# A nanobody against Pyrodictium ribosomal protein S25e

Target, 30S ribosomal protein S25e from Pyrodictium (possibly a single domain): MSERSGREYTAFVPESLYKRISKEIKKEKFVTPYMVAEKYNMTVSLAKQVLRRLEKEGIVELYAPNRRAPIYIIKS

Starting nanobody: QVQLVESGGGSVQPGGSLRLSCVVSGYTSSIDMYGWFRQVPGKGLEWVSGILRKSGRAYYADSVKGRFTISQDNAKNTVYLQMNSLKPEDTAMYYCAALEVDSKKITVTEYWGKGTQVTVSS

Structure prediction before any mutation:
Amino acid sequence: MSERSGREYTAFVPESLYKRISKEIKKEKFVTPYMVAEKYNMTVSLAKQVLRRLEKEGIVELYAPNRRAPIYIIKS
Amino acid sequence: QVQLVESGGGSVQPGGSLRLSCVVSGYTSSIDMYGWFRQVPGKGLEWVSGILRKSGRAYYADSVKGRFTISQDNAKNTVYLQMNSLKPEDTAMYYCAALEVDSKKITVTEYWGKGTQVTVSS
Repeated sequence: MSERSGREYTAFVPESLYKRISKEIKKEKFVTPYMVAEKYNMTVSLAKQVLRRLEKEGIVELYAPNRRAPIYIIKS
Repeated sequence: QVQLVESGGGSVQPGGSLRLSCVVSGYTSSIDMYGWFRQVPGKGLEWVSGILRKSGRAYYADSVKGRFTISQDNAKNTVYLQMNSLKPEDTAMYYCAALEVDSKKITVTEYWGKGTQVTVSS
């Protein structure tokens, strides 16, 4: 998968990037999939997958006021 | 307690521009994010854009990126959405929202305006 094809996306998040996201996100109060996608240069779909993994690991909790704009709150 | 009032909607031709305003009143220092949402009749609410109150960092849905700009003037407690290159599919009721996140309680308090209509048609 090419990151230089006119839009950037990946099918997978490398484990080193996941660990970096996991560490850096703990400094935030909350994030959305769009915030993750922009900061880490990935598709929104992949950002949602990252956030679901962080949720399963207990790092964030989903607050979904509607199905189109989920907010993930960082658990302190 | 926070109240939001949108204005600036109207009818424009395709390719036109509109600037929406959202005047925010009440206790705003706890607001974490302002956002714009839109709703087409018969469809669900769609997130359009958001801005973090403290940092000013802005985010956009892919469908509006490059055409819309969200901004804020915290001295006037006003949030703006500049909409350029408008298309018929941008026709919707546009709502301003403010979000207050409590990470200790894992809750979000939401404040919503009543909306302003945008119609893009020839």

Residues are numbered sequentially along each chain, not by an antibody scheme. The site includes a largely hydrophobic patch formed by target Phe30, Tyr34 and Met35, flanked by Lys29 and Glu38, and a strand surface bearing Glu61, Tyr63, Ile71 and Ile73. The binder's CDR1 meets target Lys29 and Phe30, CDR2 reaches the helix carrying Met35 and Glu38, and CDR3 extends from Lys29 across the strands.

All structures and binding outcomes here come from computation rather than measurement. Each trial modifies the best design so far, called the baseline.

## Trial 1: I106L

With I106L in CDR3, the nanobody is predicted to bind more tightly, and this variant becomes the baseline. Leucine lies against target Glu61, Ile73 and Lys75, as isoleucine does. The unchanged partners do not explain the gain, though moving the branch farther from the backbone may improve the fit.

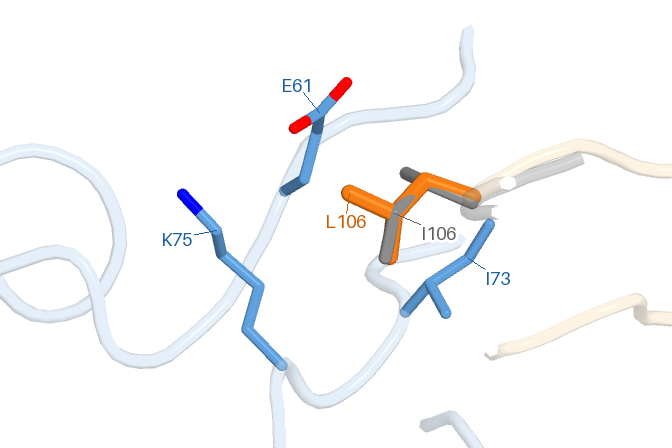
I106L, with the old side chain in gray, the new one in orange, and target Glu61, Ile73 and Lys75 in blue. Dashes in these pictures mark polar contacts in a single prediction; the description keeps to bonds found in a majority of the models.

## Trial 2: V101M

The CDR3 change V101M ranks far worse and is discarded. Binder Val101 makes a backbone hydrogen bond to target Lys29 and nestles among Lys29, Phe30 and Ile73. The methionine variant cannot be placed reliably on the target. A long, flexible side chain may be a poor match for a space that suits compact valine.

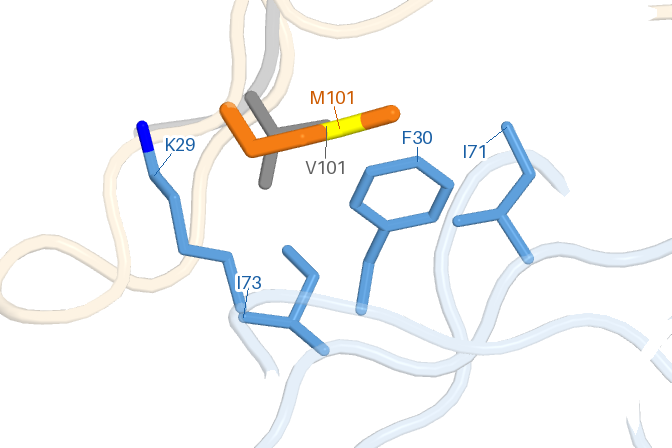
V101M beside target Lys29, Phe30, Ile71 and Ile73.

## Trial 3: E110D

After E110D in CDR3, computed binding goes down, so glutamate stays. Binder Glu110 rests against target Tyr63 and hydrogen bonds to it. Aspartate loses both interactions and only grazes target Pro65, although binder Val108 gains contact with target Ile73. Since the charge is conserved, the likely problem is shorter reach.

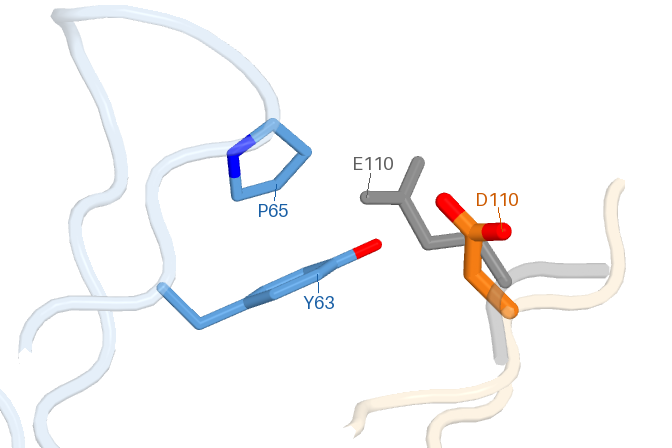
E110D with target Tyr63 and Pro65.

## Trial 4: V101T

The V101T variant is expected to be a much weaker binder and is not kept. Valine's seat among target Lys29, Phe30 and Ile73 gives way to an uncertain binding arrangement. Threonine has nearly the same shape but replaces a methyl group with a hydroxyl, which is probably costly to bury among nonpolar groups.

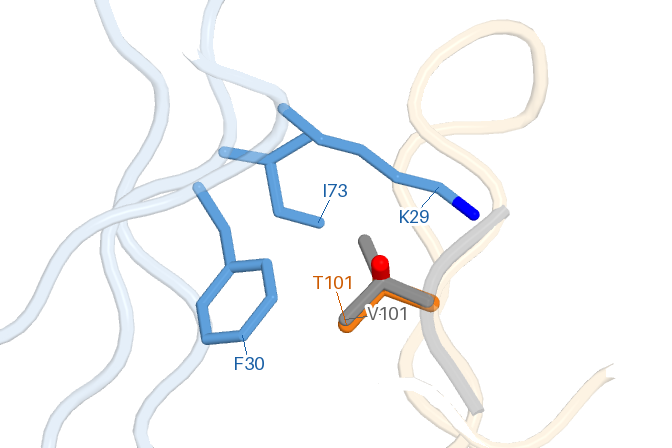
V101T laid onto the baseline pose, with target Lys29, Phe30 and Ile73.

## Trial 5: Y59F

Y59F, in CDR2, is predicted to be harmless but no improvement, and the baseline stands. Phenylalanine preserves tyrosine's contacts with Met35 and Glu38 on the target helix. The hydroxyl therefore appears to contribute little.

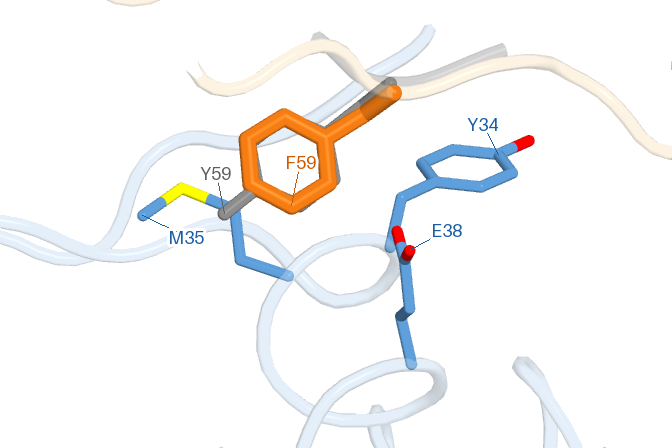
Y59F near target Tyr34, Met35 and Glu38.

## Trial 6: T107K

T107K in CDR3 leaves computed binding about level and is not adopted. Both threonine and lysine merely brush target Ile73, and the added positive charge finds no evident partner.

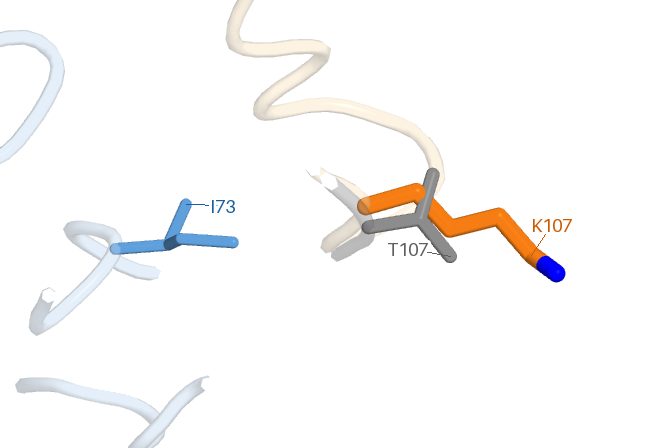
T107K and target Ile73.

## Trial 7: V108I

A nanobody carrying V108I in CDR3 is predicted to bind more weakly, so valine remains. In the baseline, binder Val108 touches target Tyr63 and Ile71 and forms a backbone hydrogen bond to Tyr63. Isoleucine retains all of this and also reaches target Ile73. The contacts do not account for the loss, although the extra bulk might cause crowding. An added contact need not be a favorable one.

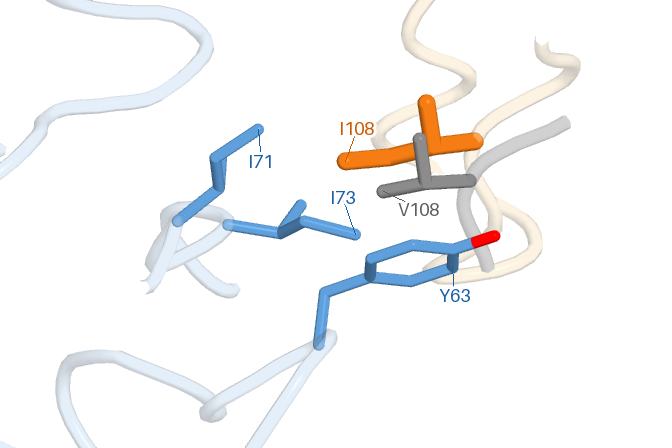
V108I among target Tyr63, Ile71 and Ile73.

## Trial 8: D32G

D32G in CDR1 is predicted to be very harmful and is dropped. Binder Asp32 sits against target Lys29 and Phe30 and forms a salt bridge with the lysine. With glycine, no dependable model of the complex emerges. Loss of the charge pair, loss of packing and a looser loop could each contribute.

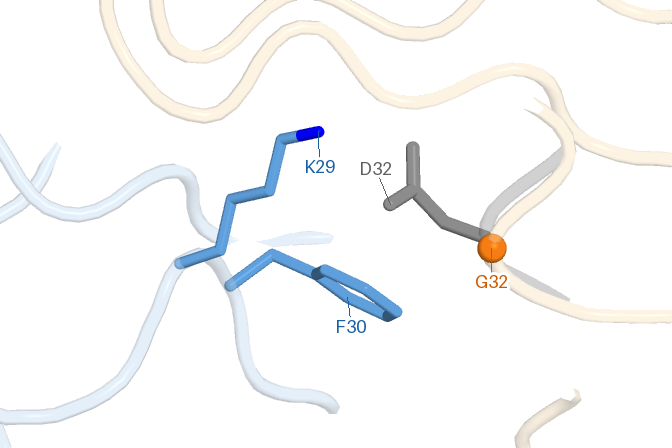
D32G superimposed on the baseline pose, with target Lys29 and Phe30.

## Trial 9: S103Q

With S103Q in CDR3, computed binding goes up, giving a new baseline. Serine makes only glancing contact with target Lys29, Ile73 and Ile74. Glutamine settles against Lys29 and Ile73 and hydrogen bonds to the backbone of Ile74, while binder Met33 gains contact with target Met35. The longer side chain seems to span a gap, bringing its amide within reach of the target's main chain.

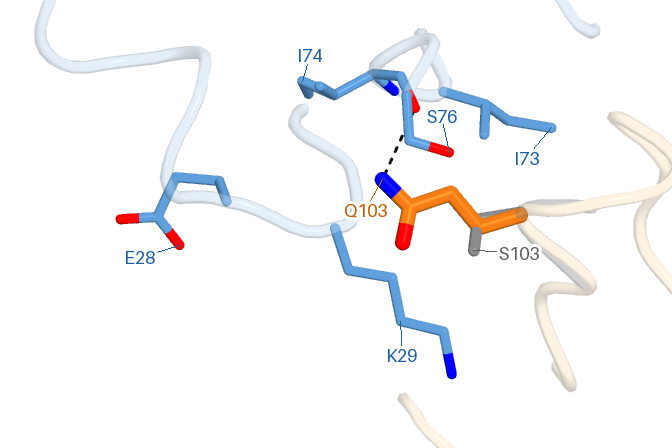
S103Q with target Glu28, Lys29, Ile73, Ile74 and Ser76.

## Trial 10: S30G

The CDR1 change S30G ranks about the same as the baseline, which is retained. Neither binder Ser30 nor its replacement holds a lasting contact with the target, so removing the side chain plausibly costs little.

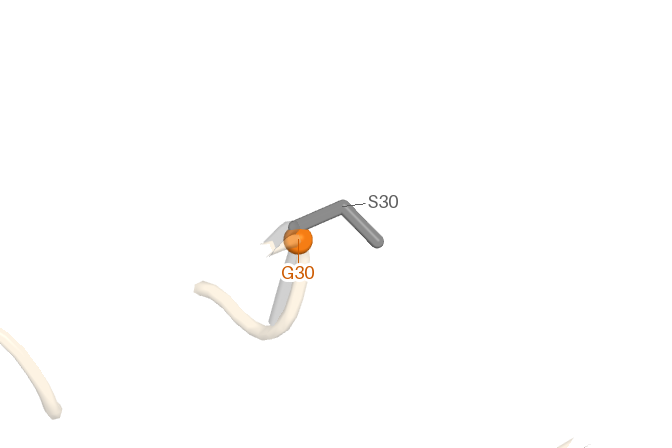
S30G, with no target residue close enough to be drawn.

## Trial 11: V101T and T107I

Combining V101T and T107I gives what is expected to be a far weaker binder, and neither is kept. The variant has no trustworthy placement, so the fate of the contacts with target Lys29, Phe30 and Ile73 is unknown. V101T alone produces a similar drop in trial 4 and is the likely cause. Isoleucine at the peripheral position 107 does not rescue it.

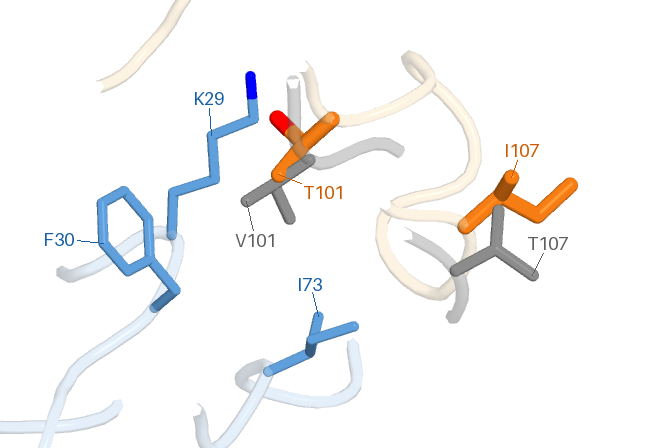
V101T and T107I laid onto the baseline pose, with target Lys29, Phe30 and Ile73.

## Trial 12: Y59Q

Y59Q sends computed binding sharply down, and tyrosine stays. Where the ring meets target Met35 and Glu38, glutamine meets Tyr34 and Met35. The nanobody also shifts on the target, and its Met33 loses contact with target Met35. Given that phenylalanine is tolerated, the broad aromatic ring probably helps seat CDR2 against the helix.

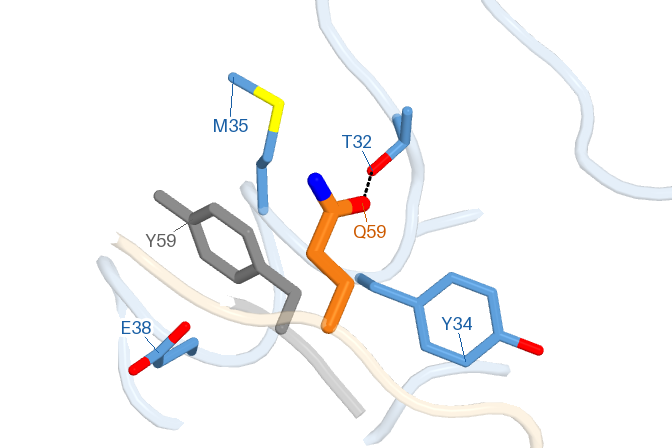
Y59Q beside target Thr32, Tyr34, Met35 and Glu38.

## Trial 13: L52W

L52W in CDR2 ranks much worse and is set aside. Tryptophan contacts target Phe30 and Met35 just as leucine does, but CDR3 is disturbed. Binder Gln103 loses contact with target Ile73, while binder Val108 gains that contact and loses its backbone hydrogen bond to target Tyr63. The bulky indole may alter how the rest of the interface seats.

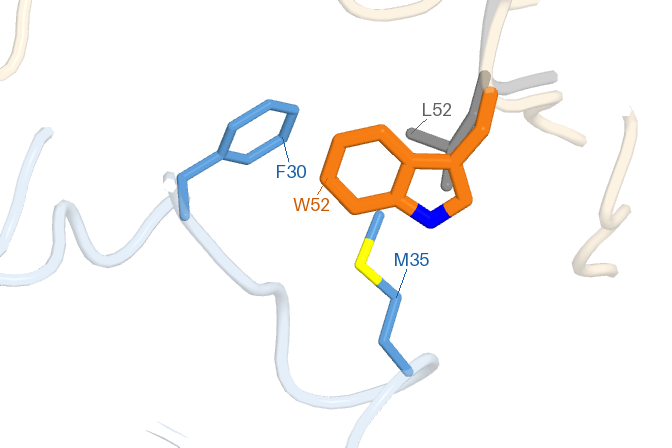
L52W with target Phe30 and Met35.

## Trial 14: T28I and L99Y

Together, T28I in CDR1 and L99Y in CDR3 are predicted to be helpful, and both enter the baseline. Binder position 28 has no persistent target contact before or after. At position 99, leucine scarcely reaches target Ile71, whereas tyrosine lies against it. Binder Met33 exchanges target Met35 for Ile71, and binder Val108 picks up target Ile73. Fuller coverage of the hydrophobic strand surface is a plausible explanation, but neither change is tested alone, so the credit belongs to the pair.

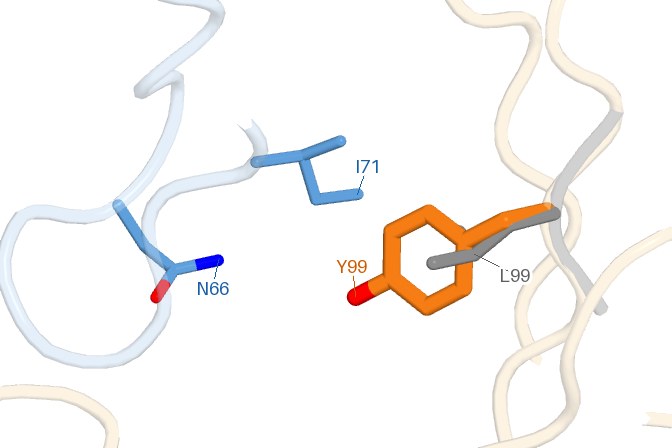
L99Y near target Asn66 and Ile71.

## Trial 15: L52W

On the updated baseline, the L52W variant is again predicted to bind much more weakly, and leucine remains. Position 52 keeps its contacts with target Phe30 and Met35. However, binder Met33 returns from target Ile71 to Met35, and binder Gln103 once more loses target Ile73. Similar results on two backgrounds suggest that tryptophan is too large here.

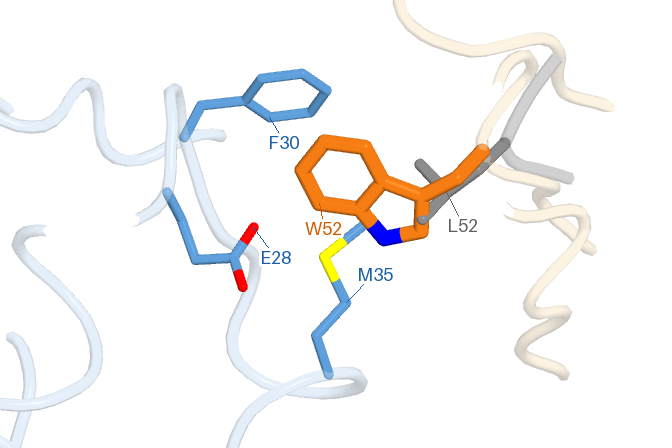
L52W beside target Glu28, Phe30 and Met35.

## Trial 16: T107E

T107E is predicted to be roughly neutral and is not carried forward. Glutamate, like threonine, only skims target Ile73. Binder Val108 loses its backbone hydrogen bond to target Tyr63 without an evident net cost. Position 107 thus accepts either charge, as might be expected at the margin of an interface.

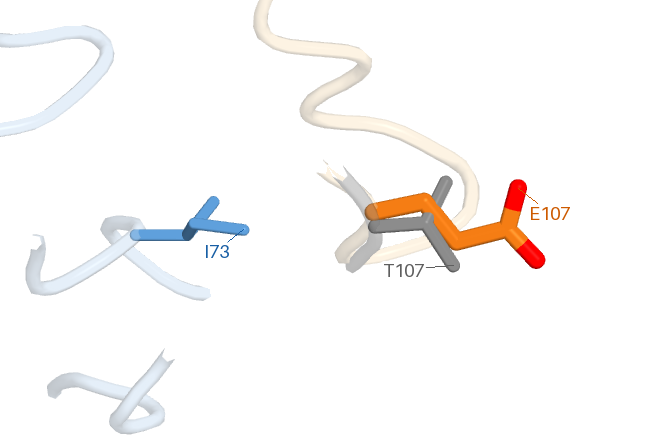
T107E and target Ile73.

## Trial 17: D32M and E110M

When D32M and E110M are introduced together, computed binding goes down steeply, and the baseline holds. The pair removes the carboxylates that form the salt bridge to target Lys29 and the hydrogen bond to target Tyr63, and the variant has no well-defined position on the target. Methionine cannot replace that polar chemistry. Earlier trials show sensitivity at both positions, but their shares in this loss cannot be separated.

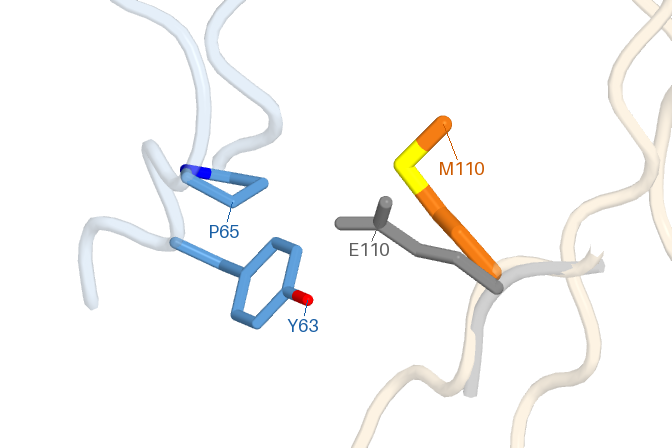
E110M superimposed on the baseline pose, with target Tyr63 and Pro65.

## Trial 18: V101I

V101I ranks about level with the baseline, so valine is retained. Isoleucine keeps the backbone hydrogen bond to target Lys29 and the contacts with Lys29, Phe30 and Ile73. Elsewhere, binder Val108 loses its hydrogen bond to target Tyr63 and its contact with Ile71. Set beside methionine and threonine, this result suggests that position 101 needs a side chain that is both nonpolar and branched near the backbone.

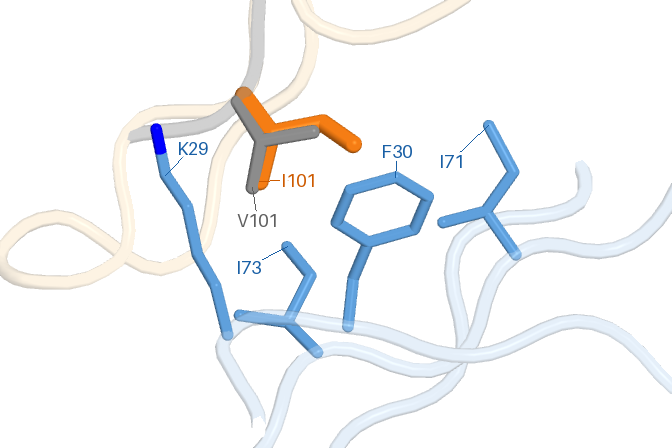
V101I among target Lys29, Phe30, Ile71 and Ile73.

## The final design

The best design is the one from trial 14, carrying T28I, L99Y, S103Q and I106L. It ranks far better than the starting nanobody, and its interface is predicted with moderate confidence.

Final sequence: QVQLVESGGGSVQPGGSLRLSCVVSGYISSIDMYGWFRQVPGKGLEWVSGILRKSGRAYYADSVKGRFTISQDNAKNTVYLQMNSLKPEDTAMYYCAAYEVDQKKLTVTEYWGKGTQVTVSS

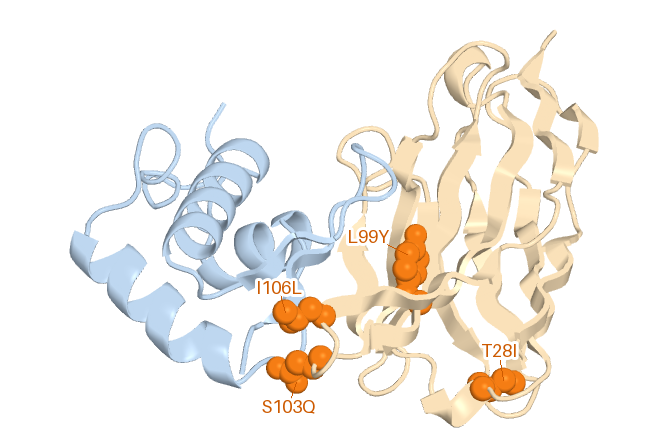
The final complex, with the target in pale blue, the binder in pale orange, and side chains that differ from the start as orange spheres.

## What this target wants from a binder

The predictions favor closely fitted hydrophobic side chains over target Phe30, Met35, Ile71 and Ile73. On the binder, that means leucine at 52, an aromatic ring at 59, valine or isoleucine at 101, leucine at 106 and valine at 108. Binder Tyr99 is favored in combination with Ile28.

Polar groups with sufficient reach complete the modelled interface. Binder Asp32 pairs with target Lys29, binder Glu110 bonds to target Tyr63, and binder Gln103 reaches the backbone of target Ile74. Binder Met33, Phe37 and Trp47 add packing, and binder Arg57 forms a salt bridge with target Glu38, but alternatives at these positions are untested.

The predictions argue against threonine or methionine at binder position 101, added bulk at 52 or 108, loss of the ring at 59, removal of Asp32 and shortening of Glu110. Binder positions 30 and 107 tolerate the single changes tried but gain nothing from them.